The nanobody covered a patch on a thioredoxin-like fold protein from Desulfofundulus, made up of a proline-rich loop, the start of the helix after it, and two neighbouring, largely hydrophobic loops. All structures and outcomes here were computed, with no affinity measurements behind them.

Target: MGKRVNILIFGTTPPCQKCLQAEKEARQAAARFPPGEVAVEKQDALSETGQKYGIVITPAVVMNGRVVSAGRLLKEPELVELIRKEMGD

Starting nanobody: QVQLVETGGGLVQAGGSLRLSCATSGFILSEYDTGWYRQAPGKERELVASINDDGDLYYADSVKGRFTISRDNAKNTISLEMNSLKPDDTAVYYCNIQGWLRLGLGNWGQGTQVTVSS

The predicted pose of the binder on its target:
């Protein structure tokens, strides 16, 4: 049984420039994997979920409950590598 | 103390030009992502243009080709040159820091009013 990867992308409302790009990069990275293996969800950094993870700077990326980036734009190639790592590859 | 103060707004006829200025202090401008936002009456505040710490630029589709954002780190100033103004550009314009929740989102300045008459 392969490990599914759930990615939360935290941004602001109105969005920051890097927040817009971070969502795009994450969705592009997820598309490199078979359907159903990687999910991407946008979250507001001020939401209850954002407070749970202590988000103070955007964009922030949470992968399967672990903060993997805060304030830094992760590009598609790095995200693909992080996803593979999370899957156990 | 972080401060961003907007100036340069005014009343202008459609097709005209304005240059907005944002005076910054209390932070190193080159190290932060910053941008211009606007809010028209009855509408939500929207991102108009931004410039990242690495110089990468963003423009909303509604202003592309008409507006130019620039940054002068030595003068601690962010500018928005607005050309070919339309009545739909009428709004209060704000500059702010992007990304840092405690610096930007809760700390909007008074803004500067831009009114474009037909």
């Amino acid at each position: 049984m392969g490990k599914r990867v759930n990615i939360l992308i935290f941004g602001t409302t109105p969005p920051c420039q890097k927040c817009l790009q971070a969502e795009k990069e994450a969705r592009q990275a997820a598309a490199r994997f078979p359907p159903g293996e990687v999910a991407v969800e946008k979250q507001d950094a001020l939401s209850e979920t954002g407070q749970k993870y202590g988000i103070v700077i955007t964009p922030a990326v949470v992968m399967n409950g672990r903060v993997v980036s805060a304030g830094r734009l992760l590009k598609e190639p790095e995200l693909v590598e992080l996803i593979r790592k999370e899957m156990g590859d | 103390q972080v401060q961003l103060v907007e100036t340069g707004g005014g009343l202008v006829q459609a097709g005209g030009s304005l240059r907005l200025s944002c005076a910054t202090s209390g932070f190193i401008l080159s190290e932060y992502d910053t941008g211009w936002y606007r809010q028209a009456p009855g509408k939500e505040r929207e991102l108009v243009a931004s410039i990242n710490d690495d110089g990468d630029l963003y423009y909303a589709d509604s202003v592309k080709g008409r507006f130019t954002i620039s940054r002068d780190n030595a003068k601690n100033t962010i500018s928005l040159e607005m050309n070919s103004l339309k009545p739909d550009d009428t709004a209060v314009y704000y500059c702010n820091i992007q990304g840092w929740l405690r610096l930007g989102l809760g700390n909007w300045g008074q803004g500067t009013q831009v009114t474009v008459s037909s």

Numbering is sequential along each chain, rather than by an antibody scheme. Every change was made in the nanobody, on the parent sequence, meaning the best design up to that point.

## Design 1: D33E

D33E ranked worse than the starting sequence. Asp33 in CDR1 had formed a salt bridge with target Lys18. The longer glutamate instead lay against target Cys16 and Gln17, hydrogen bonding to the Gln17 backbone. Binder Asp54 picked up Lys18, and Ser50 and Asn52 gained bonds to Gln17, but in CDR3, Gly99 lost a hydrogen bond to target Thr58 and Leu105 left target Leu46. The extra methylene apparently shifted the fit.

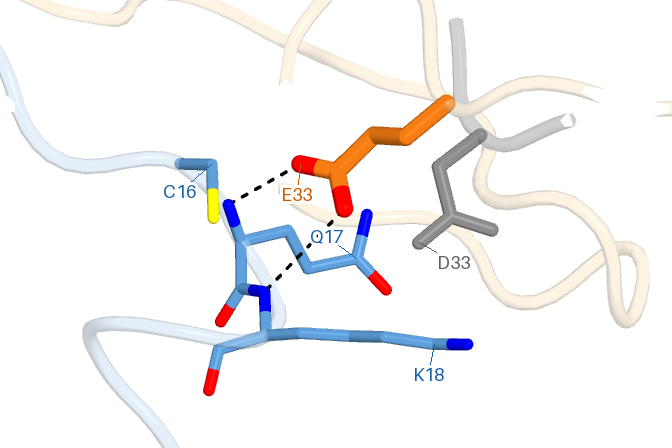
D33E near target Cys16, Gln17 and Lys18, with the old side chain gray, the new one orange and target residues blue. Dashes in these pictures mark polar contacts in a single prediction; the description keeps to bonds found in a majority of the models.

## Design 2: D33R

With D33R, computed binding went down sharply. No reliable pose emerged, but replacing the acidic partner of target Lys18 with a positive charge probably turned attraction into repulsion.

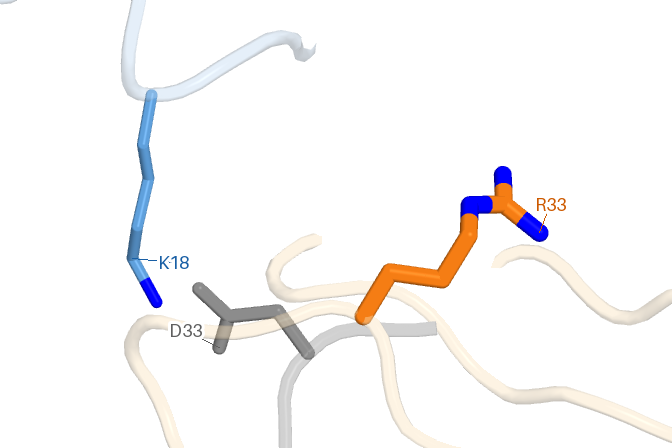
D33R beside target Lys18.

## Design 3: D33N/S50G/L101Q

D33N/S50G/L101Q was far inferior by the score, and its placement was uncertain. It removed the charge facing target Lys18 and the CDR2 hydroxyl bonded to target Gln17. It also put a polar amide in CDR3 where leucine had touched target Ala45 and Val56. Any of these could have hurt.

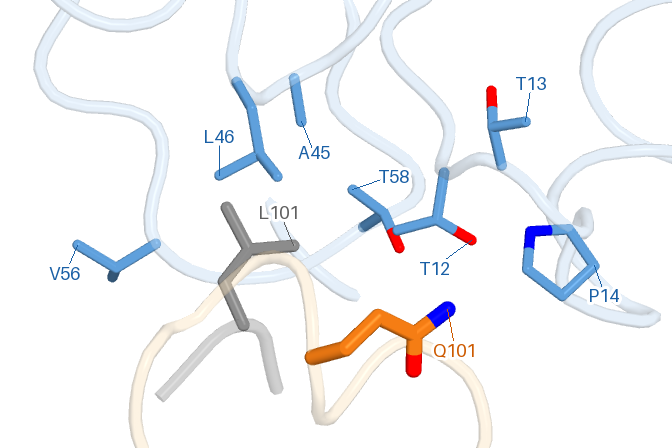
L101Q laid onto the parent's pose, near target Ala45, Leu46, Val56 and Thr58.

## Design 4: Y58R/L101I/G104F

Y58R/L101I/G104F ranked far higher and became the parent sequence. In CDR3, Ile101 kept leucine's contacts with target Ala45 and Val56, including the backbone hydrogen bond to Val56, and added Leu46, Ile55 and Thr58. Gly104 had made no steady contact, whereas Phe104 lay against target Thr12, Thr13 and Pro14. In CDR2, Arg58 retained the tyrosine's contact with target Gln17 but lost Leu20.

Branched isoleucine suits an aliphatic patch, and aromatic rings sit well against proline. Burying more nonpolar surface plausibly explained the gain, though no change was tested alone.

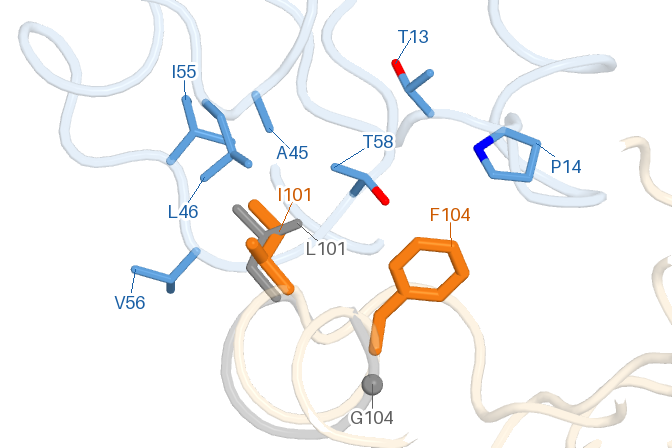
L101I and G104F with target Thr13, Pro14, Ala45, Leu46, Ile55, Val56 and Thr58.

## Design 5: L57F/F104G/L105R

L57F/F104G/L105R was a much poorer predicted binder, with no dependable pose. It removed the ring covering target Thr12 to Pro14, put a charge beside target Leu46, and enlarged a CDR2 residue that had no steady target contact. The individual costs could not be separated.

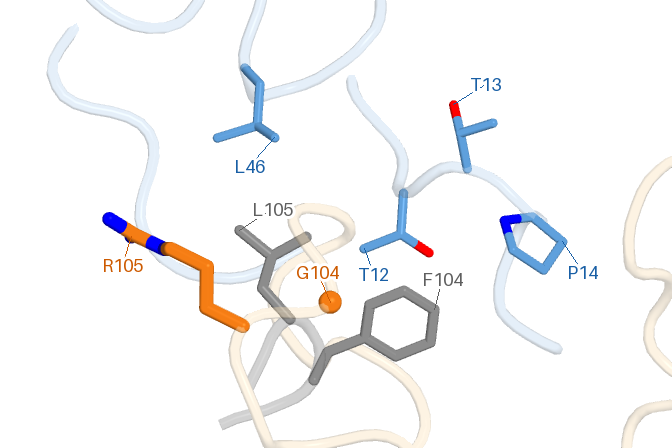
L105R and F104G laid onto the parent's pose, with target Thr12, Thr13, Pro14 and Leu46.

## Design 6: L105R

On its own, L105R also ranked far lower. Leu105 in CDR3 had made a hydrophobic contact with target Leu46, and the arginine variant could not be placed with confidence. This version of the loop may have accommodated the added charge poorly.

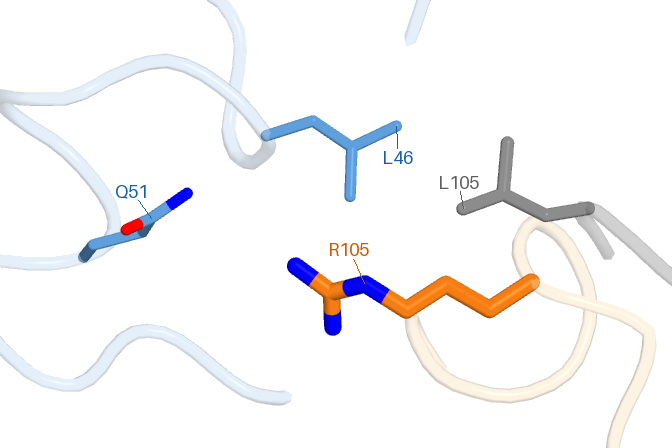
L105R near target Leu46 and Gln51.

## Design 7: G99A

G99A sent computed binding far down and left the pose unresolved. Gly99 in CDR3 had hydrogen bonded to target Thr58 through its backbone. Such a close approach may leave no room for a methyl group, or may need backbone angles that only glycine adopts easily.

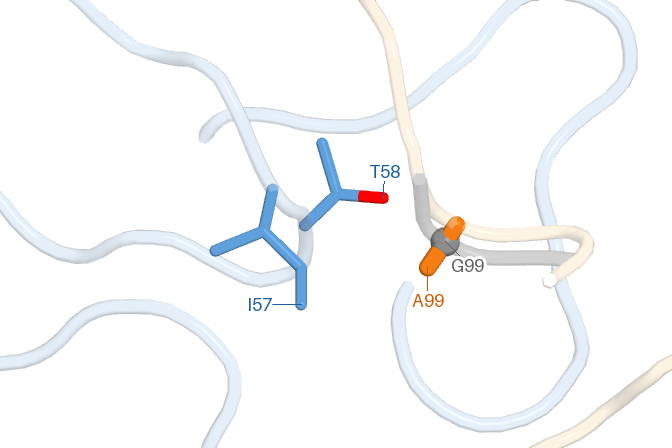
G99A next to target Ile57 and Thr58.

## Design 8: L57T

L57T was far inferior by the score and gave no trustworthy pose. Binder Leu57 had no steady contact with the target, so the contacts did not explain this. An effect on the shape of CDR2 was one possibility.

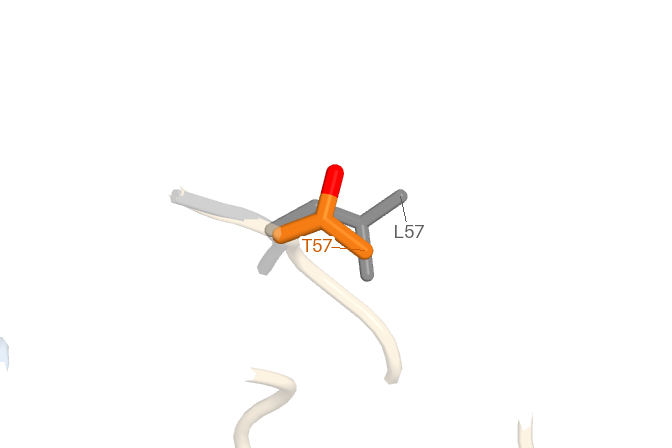
L57T laid onto the parent's pose, with no target residue close enough to draw.

## Design 9: F104K

F104K ranked much worse, without a settled binding mode. A flexible, charged lysine probably could not replace the flat face that Phe104 had presented to target Thr12, Thr13 and Pro14. As a single change, this supported a real contribution from the ring.

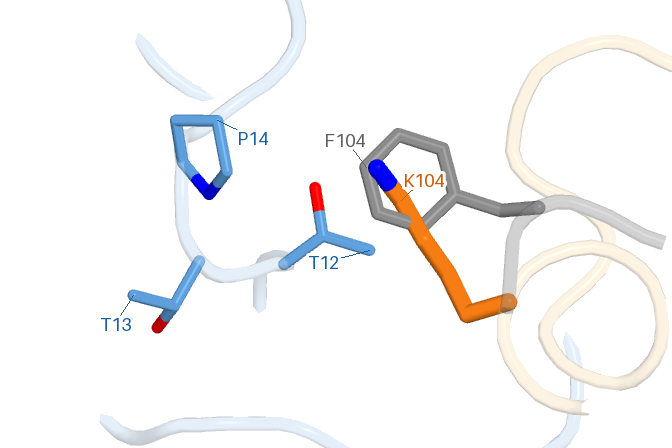
F104K beside target Thr12, Thr13 and Pro14.

## Design 10: D56E/I101N/F104L

Computed binding fell steeply with D56E/I101N/F104L, and no reliable complex was predicted. Asn101 brought a polar group to the hydrophobic patch around target Leu46 and Val56, while Leu104 offered no ring to target Pro14. Both seemed likelier causes than lengthening binder Asp56, a CDR2 residue without steady contacts.

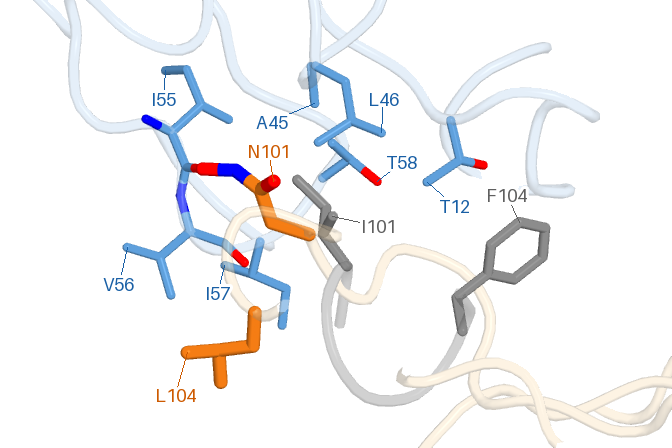
I101N and F104L with target Thr12, Ala45, Leu46 and Ile55 through Thr58.

## Design 11: D33E

D33E, now on the design 4 parent sequence, ranked far lower. Glutamate again traded the salt bridge with target Lys18 for contacts with Cys16 and Gln17, including the Gln17 backbone. In the framework, Arg45 lost target Pro14 and Leu47 lost target Gln17. The right charge was evidently not enough without aspartate's shorter reach.

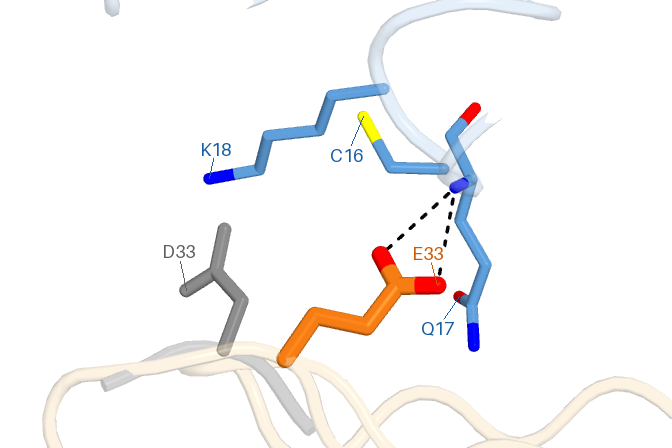
D33E with target Cys16, Gln17 and Lys18.

## Design 12: N52D/W100N/G106D

N52D/W100N/G106D was a better predicted binder and was carried forward as the parent sequence. In CDR2, Asn52 had rested against target Lys18, which Asp52 only grazed. In CDR3, Trp100 had leaned on target Ile57, while Asn100 just brushed Val56 and Ile57. Position 106 made no steady contact before or after.

These lighter contacts did not explain the gain. Extra negative charge near Lys18 or a more favorable CDR3 shape might have helped, but the tryptophan was at least dispensable in this combination.

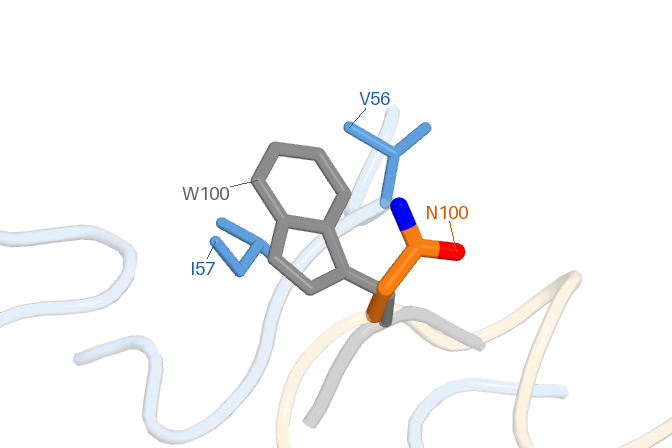
W100N near target Val56 and Ile57.

## Design 13: R58D/G99A/F104L

R58D/G99A/F104L ranked far worse, and its pose was uncertain. It reversed a charge beside target Gln17, added a methyl next to target Thr58 and removed the ring from target Pro14. G99A had already been costly alone, so this said little about the other two.

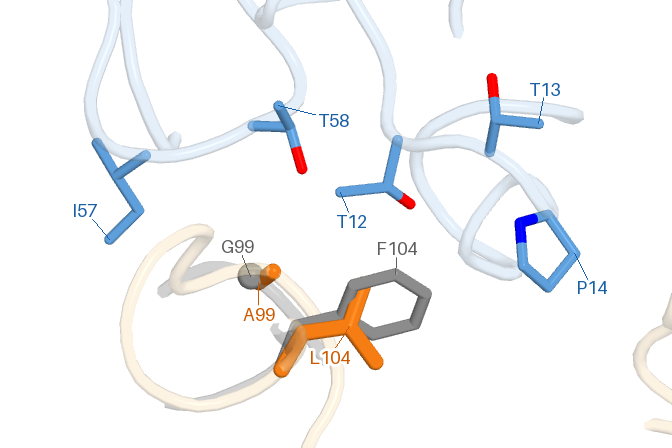
G99A and F104L with target Thr12, Thr13, Pro14, Ile57 and Thr58.

## Design 14: D33E/Q98E/G99W

D33E/Q98E/G99W was a far poorer predicted binder and could not be placed reliably. Gln98 in CDR3 had touched target Cys16 and hydrogen bonded to the backbone of Gln17. Glutamate lacks its amide donor, tryptophan probably crowded the approach to target Thr58, and Glu33 had twice lost the Lys18 salt bridge.

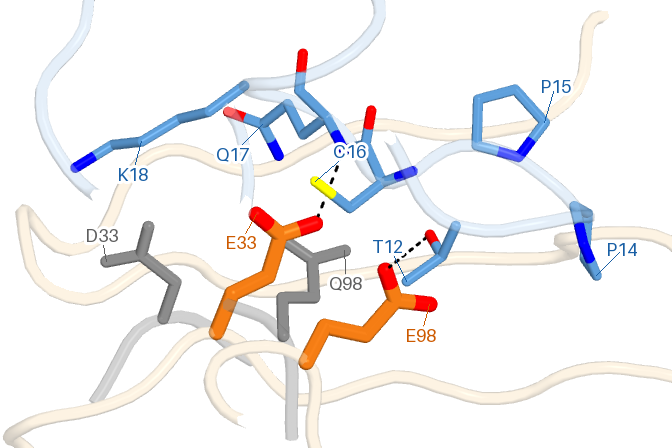
Q98E and D33E near target Pro14, Pro15, Cys16, Gln17 and Lys18.

## Design 15: D33Q/Q98L/G99L

With D33Q/Q98L/G99L, computed binding again went far down, with no convincing pose. Gln33 could not form a salt bridge with target Lys18, Leu98 had no side-chain group to bond with target Gln17, and Leu99 added bulk beside target Thr58. Their shares of the loss were unknown.

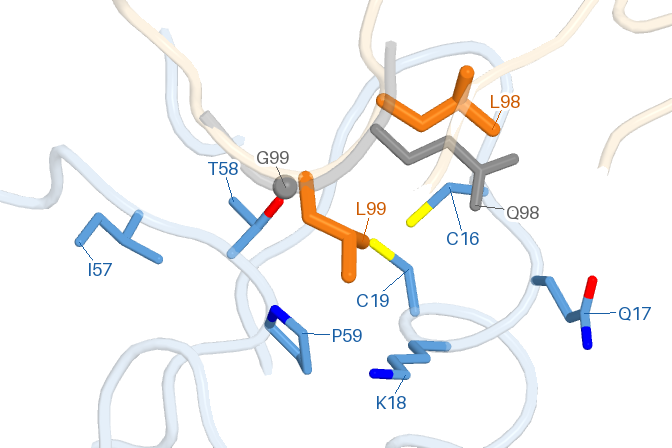
G99L and Q98L with target Cys16, Gln17, Lys18, Ile57 and Thr58.

## Design 16: Q98H/G99T/I101L

Q98H/G99T/I101L was much inferior by the score and yielded no clear pose. Histidine changed the hydrogen-bonding geometry at target Gln17, and leucine undid the isoleucine that had spanned target Ala45, Leu46 and Ile55 through Thr58. Since the starting design had tolerated Leu101, the branched threonine in place of Gly99 was a likelier suspect.

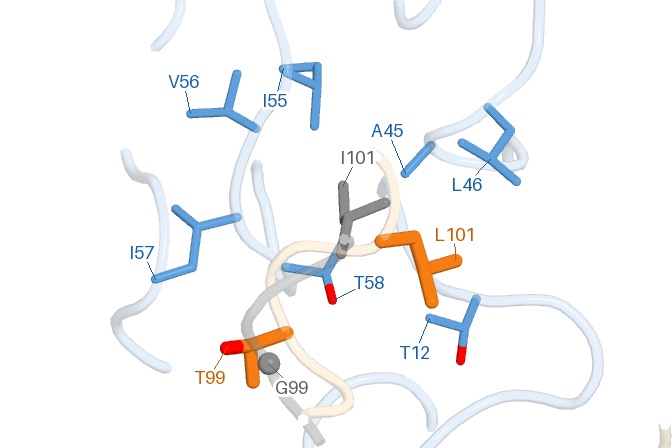
I101L and G99T with target Ala45, Leu46 and Ile55 through Thr58.

## Design 17: L105R

L105R, this time on the design 12 parent sequence, ranked higher and was kept. Arg105 preserved the contact with target Leu46, presumably through its aliphatic stem, while binder Ile101 lost touch with target Ile55 and Thr58. The contacts alone did not account for the improvement.

The same change had ranked far lower in design 6, and the only difference was N52D/W100N/G106D. The adjacent Asp106 may have balanced the new charge, although that was not isolated.

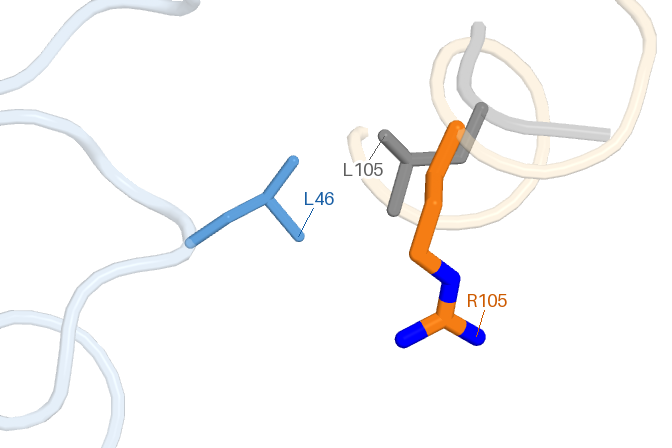
L105R against target Leu46.

## Design 18: R105D

R105D ranked worse, so the parent sequence kept its arginine. Asp105 still touched target Leu46, and binder Ile101 even regained target Ile55 and Thr58, so more contacts did not mean a better rank. Aspartate offers little nonpolar surface to a leucine, and here it also sat next to another negative charge, binder Asp106.

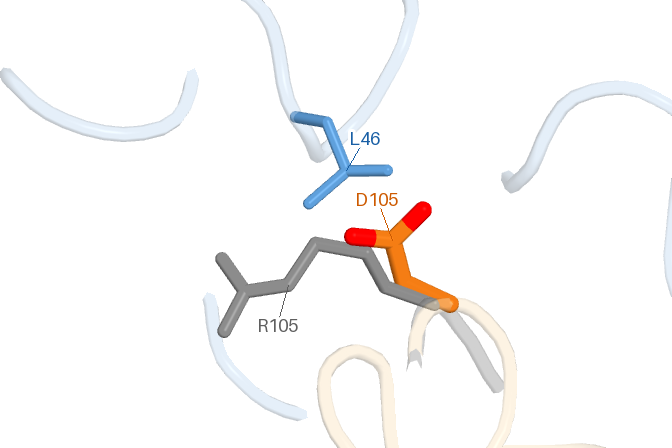
R105D against target Leu46.

## The resulting nanobody

Design 17 was the best overall, ranking far above the start with a confidently predicted interface. It carried N52D/Y58R/W100N/L101I/G104F/L105R/G106D.

Final sequence: QVQLVETGGGLVQAGGSLRLSCATSGFILSEYDTGWYRQAPGKERELVASIDDDGDLRYADSVKGRFTISRDNAKNTISLEMNSLKPDDTAVYYCNIQGNIRLFRDNWGQGTQVTVSS

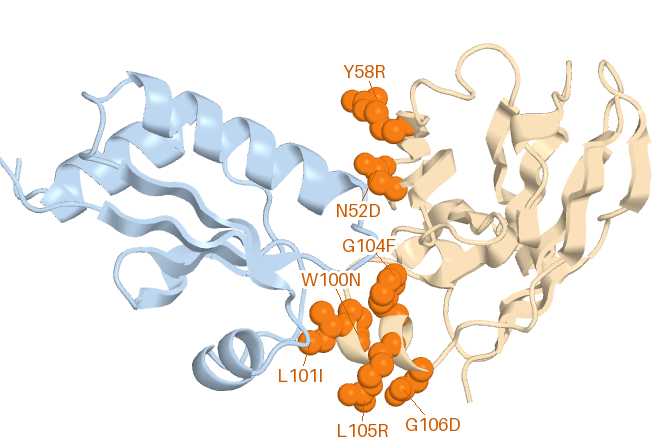
The whole final complex, with the target pale blue, the binder pale orange and side chains that differ from the start as orange spheres.

## What this target wants

At the start of the target's helix, the predictions favored short, acidic binder Asp33 opposite Lys18. Gln98 bonded to the target's Gln17 backbone, though it was never changed alone, and binder Leu47, Ser50 and Arg58 surrounded that glutamine.

Along the target's Val56 to Thr58 loop, they favored backbone hydrogen bonds from a glycine at binder position 99 and a hydrophobic residue at 101, with isoleucine in the best designs. Over target Thr12 to Pro14 they favored aromatic Phe104, with framework Tyr37, Arg45 and Trp108 also meeting Pro14. Against target Leu46, position 105 did best with a sizeable aliphatic portion, and arginine helped only once N52D/W100N/G106D was present.

The predictions argued against a longer or positive residue at binder position 33, any side chain at 99, lysine at 104, aspartate at 105 and threonine at 57, despite that last position's lack of steady contacts. Polar residues at 101 also looked unfavorable, though they were only tried alongside other changes.